# Fitting a nanobody to the helices and loops of a ClbS/DfsB protein

The site on this ClbS/DfsB family four-helix bundle protein, from the Terrabacteria group, posed a problem of mixed chemistry. Aromatic rings and helical glycines lay among charged side chains and beside an acidic loop, so a binder had to cover nonpolar surface without leaving polar groups buried and unpaired.

Target sequence: MSSVKDTFDSLRMEFNLWQGLLVNCKDKPDNCSQDDNWTLKDVLAHLTSWQEVTLARLVAARLKEEPEYPAWFPGVDPETDEETNKVNAAIYKIYKDQSLSNVKNEWEQRFSEILLVCSLISEDEFSEPGKYQWLNGYPLVAVIEGTLGHHREHRDLITGKKNPSQ

Starting nanobody (VHH): EVQLVESGGGLVQPGGSLRLSCVGSGRLTIAYTLGWYRQAPGQEPEFLARIGTGGSTDYADSVKGRFTISRDLAKSTVYLQMDYLKPEDTAVYYCNAFRFQSGRDAWGQGTQVTVSS

Backbone model:
Amino acid sequence: MSSVKDTFDSLRMEFNLWQGLLVNCKDKPDNCSQDDNWTLKDVLAHLTSWQEVTLARLVAARLKEEPEYPAWFPGVDPETDEETNKVNAAIYKIYKDQSLSNVKNEWEQRFSEILLVCSLISEDEFSEPGKYQWLNGYPLVAVIEGTLGHHREHRDLITGKKNPSQ
Amino acid sequence: EVQLVESGGGLVQPGGSLRLSCVGSGRLTIAYTLGWYRQAPGQEPEFLARIGTGGSTDYADSVKGRFTISRDLAKSTVYLQMDYLKPEDTAVYYCNAFRFQSGRDAWGQGTQVTVSS
């Protein structure tokens, strides 16, 4: 039996872990770049842009409507490196002139909103496969699993270069 | 890059059990939803089970109670325990990694399961 509650607990923990990471990066944000190509701001802009898609999906589920996606999103998740690069370039253009502080605040607000909207949808509605046509047979919880996994991946890339154990 | 390798298929008698394994590259078990599908000759692929990054599980009605998905995060491995096997379970079984957002589907090469007396 799946546990949607365990997924929500993991998502809240991921939020706390990211908040802790950002506090530790406060004085020297360049030390928290993911790699030579991705600054901390770039990572947060990337993550908060995808939070918009998650929110669109959650709101659509709650309202029993189709998602209203942000303009940068092509309507389907990218499946090739070329598609991914185009999405990343579009996101970079949106955020290139914004401060790290503004991007961080937007990321935090959207994460909090995701958690709030999740609390308004029943666990049964999250677990039912095939309920939402626009999710290709996946249950709604898969949308949250995507947000969780995406945040874990980038946090691991930022922190893993300092602590290679395990 | 996400790469997946299945193992554990084979020939088994009706009523028997098999455990399939799928080893993934990188840290796939923490970042991706992992699943199992099967395809018999001339049929469309059939979803069987999936386990999300947060541990939630989902099963097709056709295998509920007989198949169990699990994972070992330390080994980057997902498992499918198959009990009370029937001839209609004969198929190639595929492991899959999927994530909404910037992830793309990755599939293993498949492993043959044959249930025959």

Nothing here was measured; the structures and binding outcomes alike were computed predictions. Residues are numbered sequentially along each chain, not by an antibody scheme. In each round, a script made replacements in the working design, meaning the best one so far.

## CDR2 and the CDR3 tip

Round 1 combined G54R, S56G and R104Y, and binding was expected to be far weaker than the starting design's. The binder's Gly54 and Ser56 in CDR2 had only grazed the target, whereas Arg104 in CDR3 had rested against target Glu79 and formed a salt bridge with Asp81. Removing a positive charge beside that acidic loop may have hurt, but the variant could not be placed reliably, so the cause stayed open.

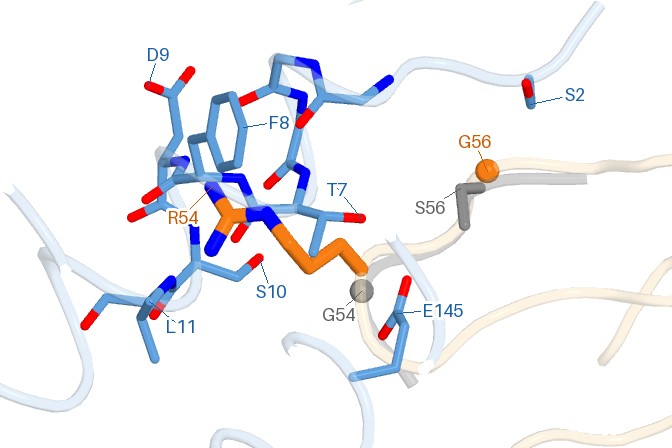
G54R and S56G, laid onto the earlier design's pose near target Ser2, Thr7, Ser10 and Glu145, with old side chains gray, new ones orange and target residues blue. Here and below, any dashes link polar atoms that lie close in one sampled model; the text counts only contacts that most of the models share.

With G54D, Q101E, S102P and G103I in round 2, predicted engagement with the target intensified. The binder's Glu101 kept the glutamine's seat against target Trp50, Gly146 and His150 and its hydrogen bonds to Thr54, Thr147 and His150. The backbone hydrogen bond to target Asp77 passed from binder position 101 to Ile103.

Where the binder's serine and glycine had offered little, Pro102 now lay against target Trp50, Asp77 and Pro78, and Ile103 against Asp77 and Tyr138. A stiffer loop with more nonpolar surface plausibly helped. However, the pose also shifted, bringing binder Thr29 onto target Glu153, so no single replacement could take the credit. Binder Asp54 only brushed target Arg152. All four replacements entered the working design.

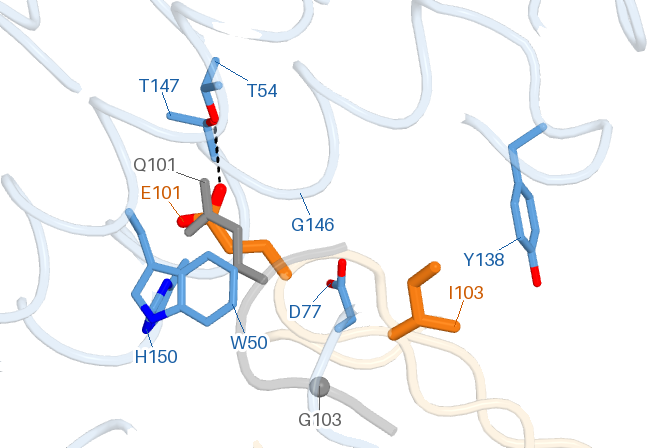
Q101E and G103I among target Trp50, Thr54, Asp77, Tyr138 and His150.

Round 3, E101Q and P102S: a far worse binder by prediction. Binder Glu101 had been hydrogen-bonded to target Thr54, Thr147 and His150, and Pro102 had covered target Trp50, but no dependable structure emerged to show what replaced these contacts. Both restored residues had been compatible with the starting pose, which suggested that their effect depended on the surrounding sequence.

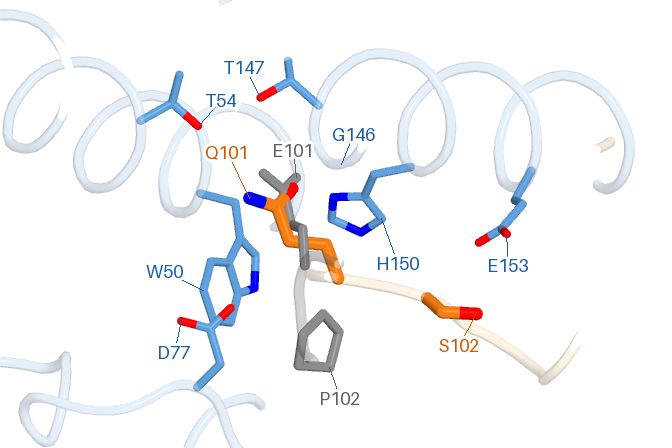
E101Q and P102S beside target Trp50, Thr54, Asp77 and His150.

Against the target, the R50N, T53Y and P102T variant of round 4 was predicted to perform far worse than the working design. Binder Arg50 had touched target Met1, Thr53 had hydrogen-bonded to target Arg152, and Pro102 had sat against target Trp50 and Pro78. Crowding by tyrosine or loosening of CDR3 was conceivable, but without a trustworthy pose these remained guesses.

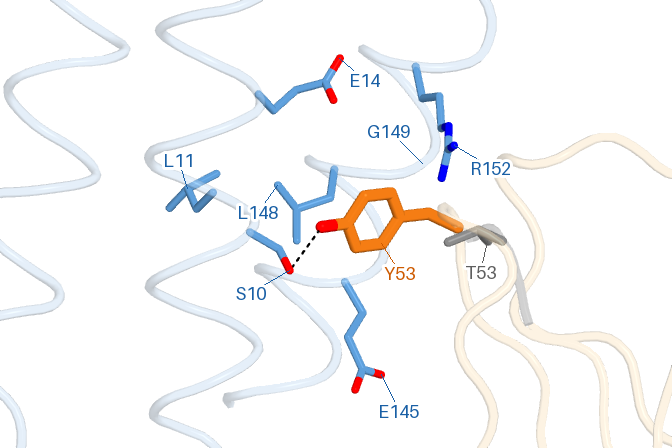
T53Y near target Glu145, Leu148, Gly149 and Arg152.

## The helix around target Gly149

Round 5 brought I30V and T53V, and the modelled variant seemed to bind more strongly than the working design. Binder Val30 kept the isoleucine's contacts with target Arg152 and Glu153. Binder Val53, shaped like threonine but with a methyl in place of the hydroxyl, settled against target Leu148 and Gly149 while its backbone hydrogen-bonded to Arg152.

A leucine beside a glycine offers a shallow nonpolar patch, which probably suited valine, although the two replacements were not tested separately. Elsewhere, binder Asp54 gained a hydrogen bond to target Ser2, and Phe100 regained contact with target Leu135. Both valines were carried forward.

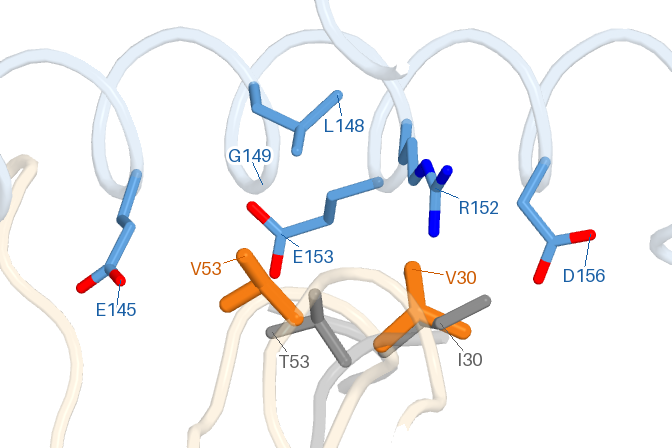
I30V and T53V along target Leu148, Gly149, Arg152 and Glu153.

For the V53S and P102I variant of round 6, expected binding was far weaker than the working design's. Serine removed the methyl groups that had faced target Leu148 and Gly149, and isoleucine replaced the ring that had met target Trp50 and Pro78. Either loss could have mattered, and no credible complex was available to distinguish them.

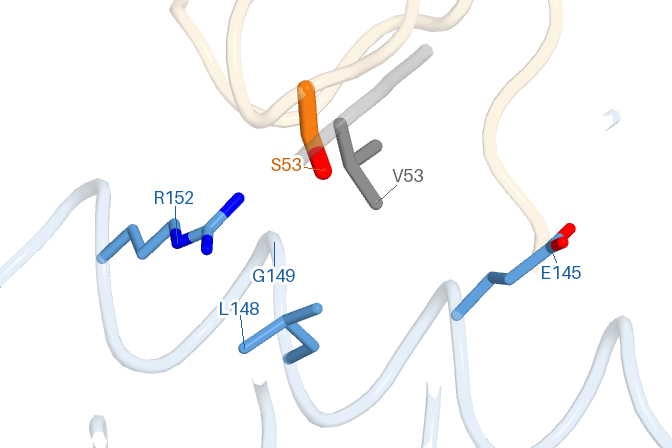
V53S opposite target Glu145, Leu148, Gly149 and Arg152.

With T29P, R99H and F100I in round 7, computed engagement faded sharply. Binder Thr29 had hydrogen-bonded to target Glu153, and binder Arg99 had formed a salt bridge with it. Proline lacks a hydrogen-bond donor, histidine is short and usually neutral, and neither held a consistent contact. Binder Ile100 kept target Ala142 and Val143 and added Gly146, but lacked the phenylalanine's reach to Arg57, Leu135 and Tyr138. The pose moved, and new hydrogen bonds to target Glu145 and Ser10 apparently did not compensate.

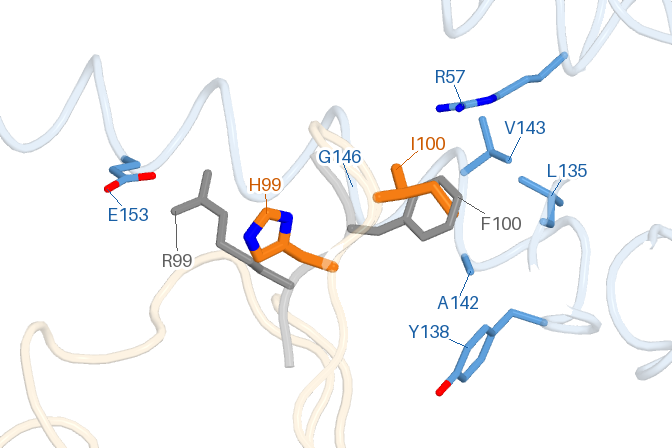
F100I and R99H with target Arg57, Leu135, Tyr138, Ala142 and Glu153.

Round 8, A31F, D54E and S56V: a much worse predicted binder. Binder Ala31 had fitted against target Gly149 and Glu153, whereas Phe31 lay across Arg152, Glu153 and Asp156, and binder Thr29 lost its hold on target Glu153. Binder positions 54 and 56 both gave up hydrogen bonds to target Ser2, with Val56 touching Ser3 instead. New salt bridges joined binder Glu54 to target Arg152 and binder Arg27 to target Asp156. Such pairs often add little when exposed to water, and they may not have repaid the disturbed fit of CDR1.

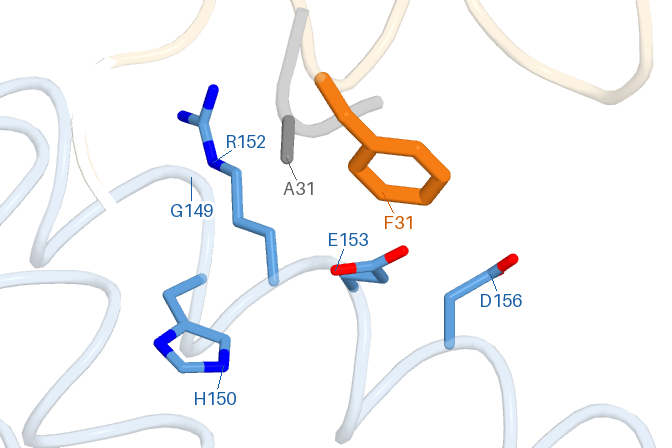
A31F beside target Gly149, Arg152, Glu153 and Asp156.

## The target's His150 pocket and N-terminus

In round 9, the D54G and E101Q variant was predicted to perform worse against the target than the working design. Binder Gln101 made the same contacts as the glutamate, including hydrogen bonds to target Thr54 and His150. The visible losses lay elsewhere: binder Gly54 lacked the hydrogen bond to target Ser2, Asp58 lost its bond to the backbone of target Met1, and Arg104 left target Glu79. These losses, the missing negative charges, or both could have been responsible.

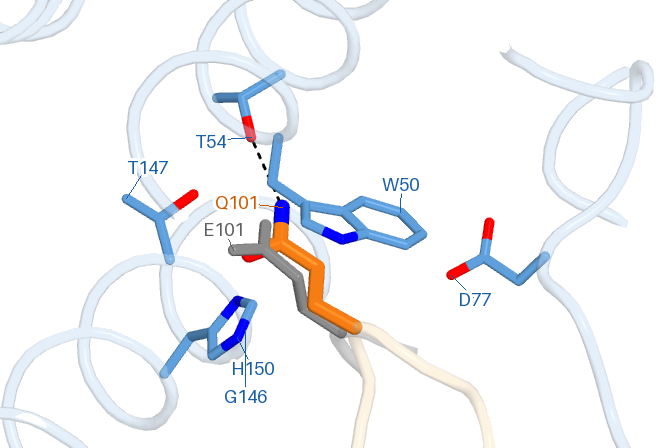
E101Q amid target Trp50, Thr54, Gly146 and His150.

Round 10 paired D58T with E101S, and the modelled variant appeared to bind far less strongly. Binder Asp58 had held target Met1, while Glu101 had reached in among target Trp50, Gly146 and His150. Serine was perhaps too small for that pocket, though the variant's placement was too uncertain to check.

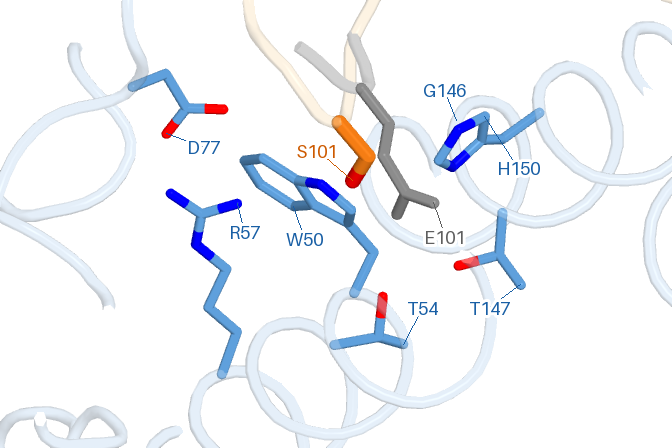
E101S with target Trp50, Thr54, Arg57 and His150.

For the T57R and E101D variant of round 11, binding was expected to be on par with that of the working design, which was kept. Binder position 57 had hardly met target Met1, and arginine there found no lasting partner. The shorter binder Asp101 lost the hydrogen bond to target Thr54 but still lay against Trp50 and Gly146 and bonded to His150. The pocket therefore seemed to accept either acid.

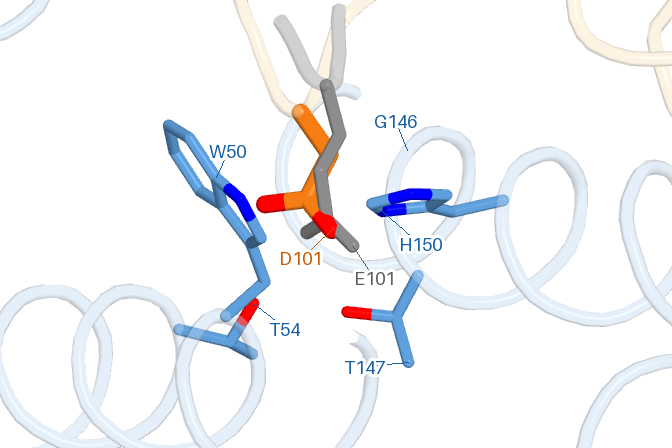
E101D near target Trp50, Thr54, Gly146 and His150.

## CDR3 and the patch around target Tyr138

With V53L, D58N and F100I in round 12, predicted engagement fell steeply. Binder Leu53 touched target Glu145 and Leu148 but gave up Gly149 and the backbone bond to Arg152. Binder Asn58 stayed against target Met1 without a hydrogen bond, and Ile100 retained only target Ala142 and Val143. Since binder positions 53 and 100 both remained hydrophobic, the lost contacts suggested that shape mattered as well.

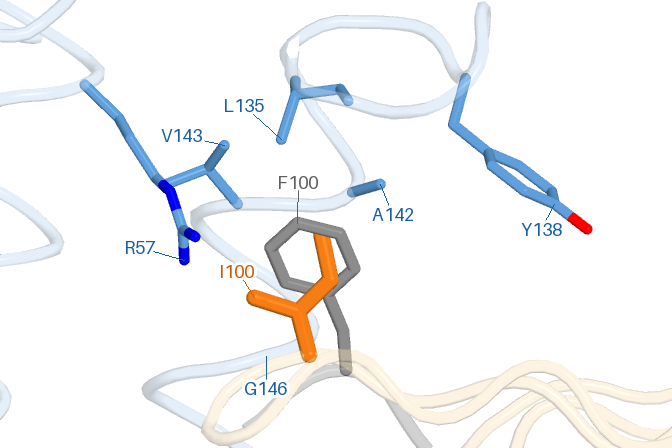
F100I facing target Leu135, Tyr138, Ala142 and Val143.

Round 13, E101D, I103F and R104H: essentially no change in predicted binding. Binder Asp101 kept its hydrogen bond to target Thr54, lost the one to His150 and gained a salt bridge with target Arg57. Binder Phe103 preserved the backbone bond to target Asp77 and added contact with Asn136. Binder His104 still bonded to the backbone of target Pro78 but dropped the arginine's links to Glu79, Thr80 and Thr84. Gains and losses may have cancelled, and the working design stood.

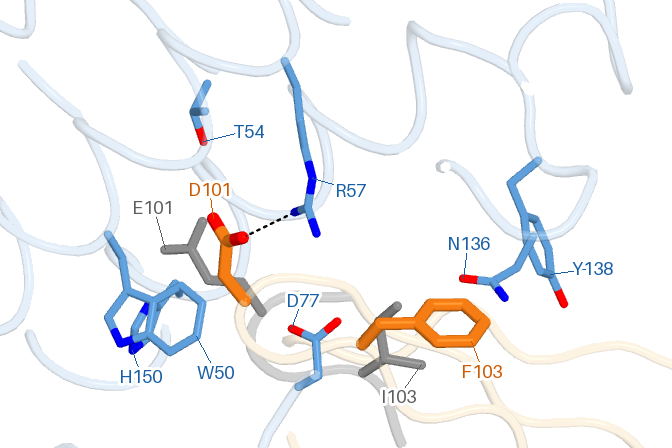
E101D and I103F among target Trp50, Arg57, Asp77, Asn136 and Tyr138.

Against the target, the V53R, D58M and F100M variant of round 14 was computed to perform far worse. Binder Arg53 abandoned target Leu148, Gly149 and Arg152 for Glu145, and Met58 scarcely reached target Met1. Binder Met100 covered target Leu135, Ala142, Val143 and Gly146 but missed Tyr138 and Arg57. A flexible chain may have been a poor substitute for a ring, but the same three positions had changed together in round 12, so their effects remained entangled.

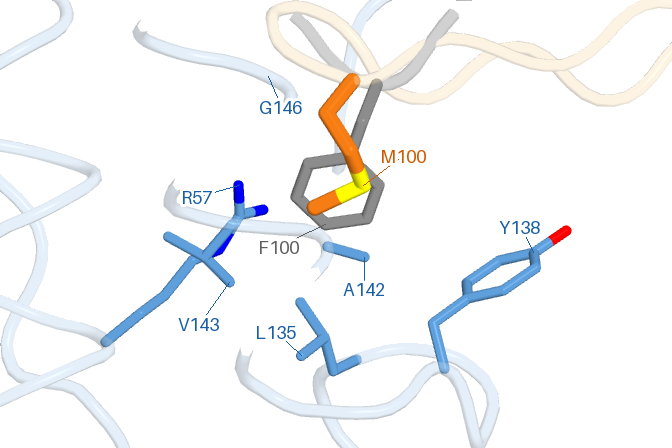
F100M beside target Arg57, Leu135, Tyr138, Ala142 and Val143.

Round 15 introduced S56G, F98V and D105E, and the modelled variant seemed to bind more strongly than the working design. Binder Asp105 had only skimmed target Tyr138, whereas the longer Glu105 hydrogen-bonded to it, and binder Val98 kept the phenylalanine's contact with that ring. Binder Gly56 gave up the bond to target Ser2, while Arg50 gained contact with target Met1 and Val53 with target Arg152.

The contacts explained this only in part. Binder Phe100 lost target Arg57, Leu135 and Val143, and a bond from binder position 105 to target Tyr138 had appeared in rounds 11, 13 and 14 without an overall gain. All three replacements were kept.

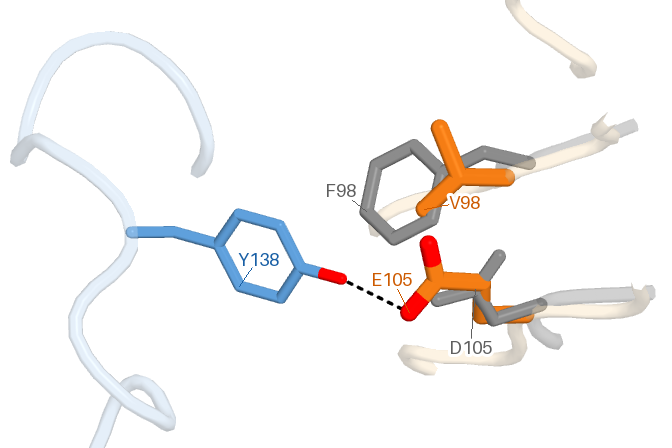
F98V and D105E next to target Tyr138.

## The whole interface

The round 15 design was the best overall, carrying I30V, T53V, G54D, S56G, F98V, Q101E, S102P, G103I and D105E. It was predicted to bind far better than the starting nanobody, and its interface was modelled with confidence.

Final sequence: EVQLVESGGGLVQPGGSLRLSCVGSGRLTVAYTLGWYRQAPGQEPEFLARIGVDGGTDYADSVKGRFTISRDLAKSTVYLQMDYLKPEDTAVYYCNAVRFEPIREAWGQGTQVTVSS

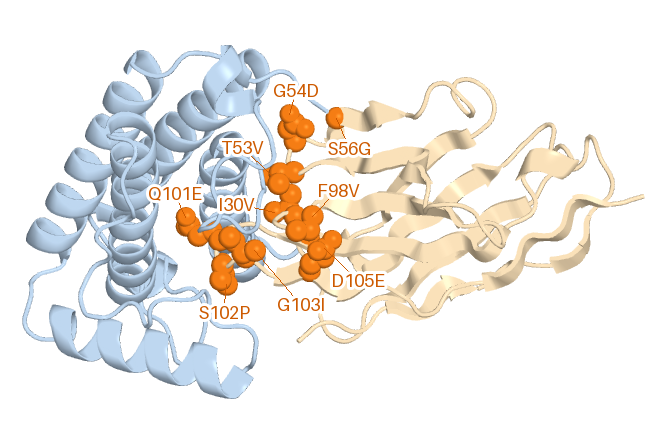
The final complex, with the target pale blue, the binder pale orange and side chains that differ from the start shown as orange spheres.

Because replacements always came in groups, the preferences at single positions remained inferences. The predictions favored an interface centered on the binder's CDR3, with phenylalanine at 100 against target Tyr138 and Ala142, glutamate or aspartate at 101 in the target's His150 pocket, and proline at 102 against target Trp50. They also favored a bulky nonpolar residue at binder position 103, its backbone bonded to target Asp77, a hydrogen-bond donor at 104 facing the target's acidic loop, and possibly glutamate at 105.

Along the target helix, the predictions favored the compact binder residues Ala31 and Val53 over target Gly149, with binder Thr29 and Arg99 pairing with target Glu153. Binder Asp54 and Asp58 supplied hydrogen bonds to the target's N-terminus. The predictions disfavored combinations that enlarged binder positions 31 or 53, replaced Phe100 or Pro102, removed the acid at 101 once it was in place, or stripped target Glu153 of its polar partners.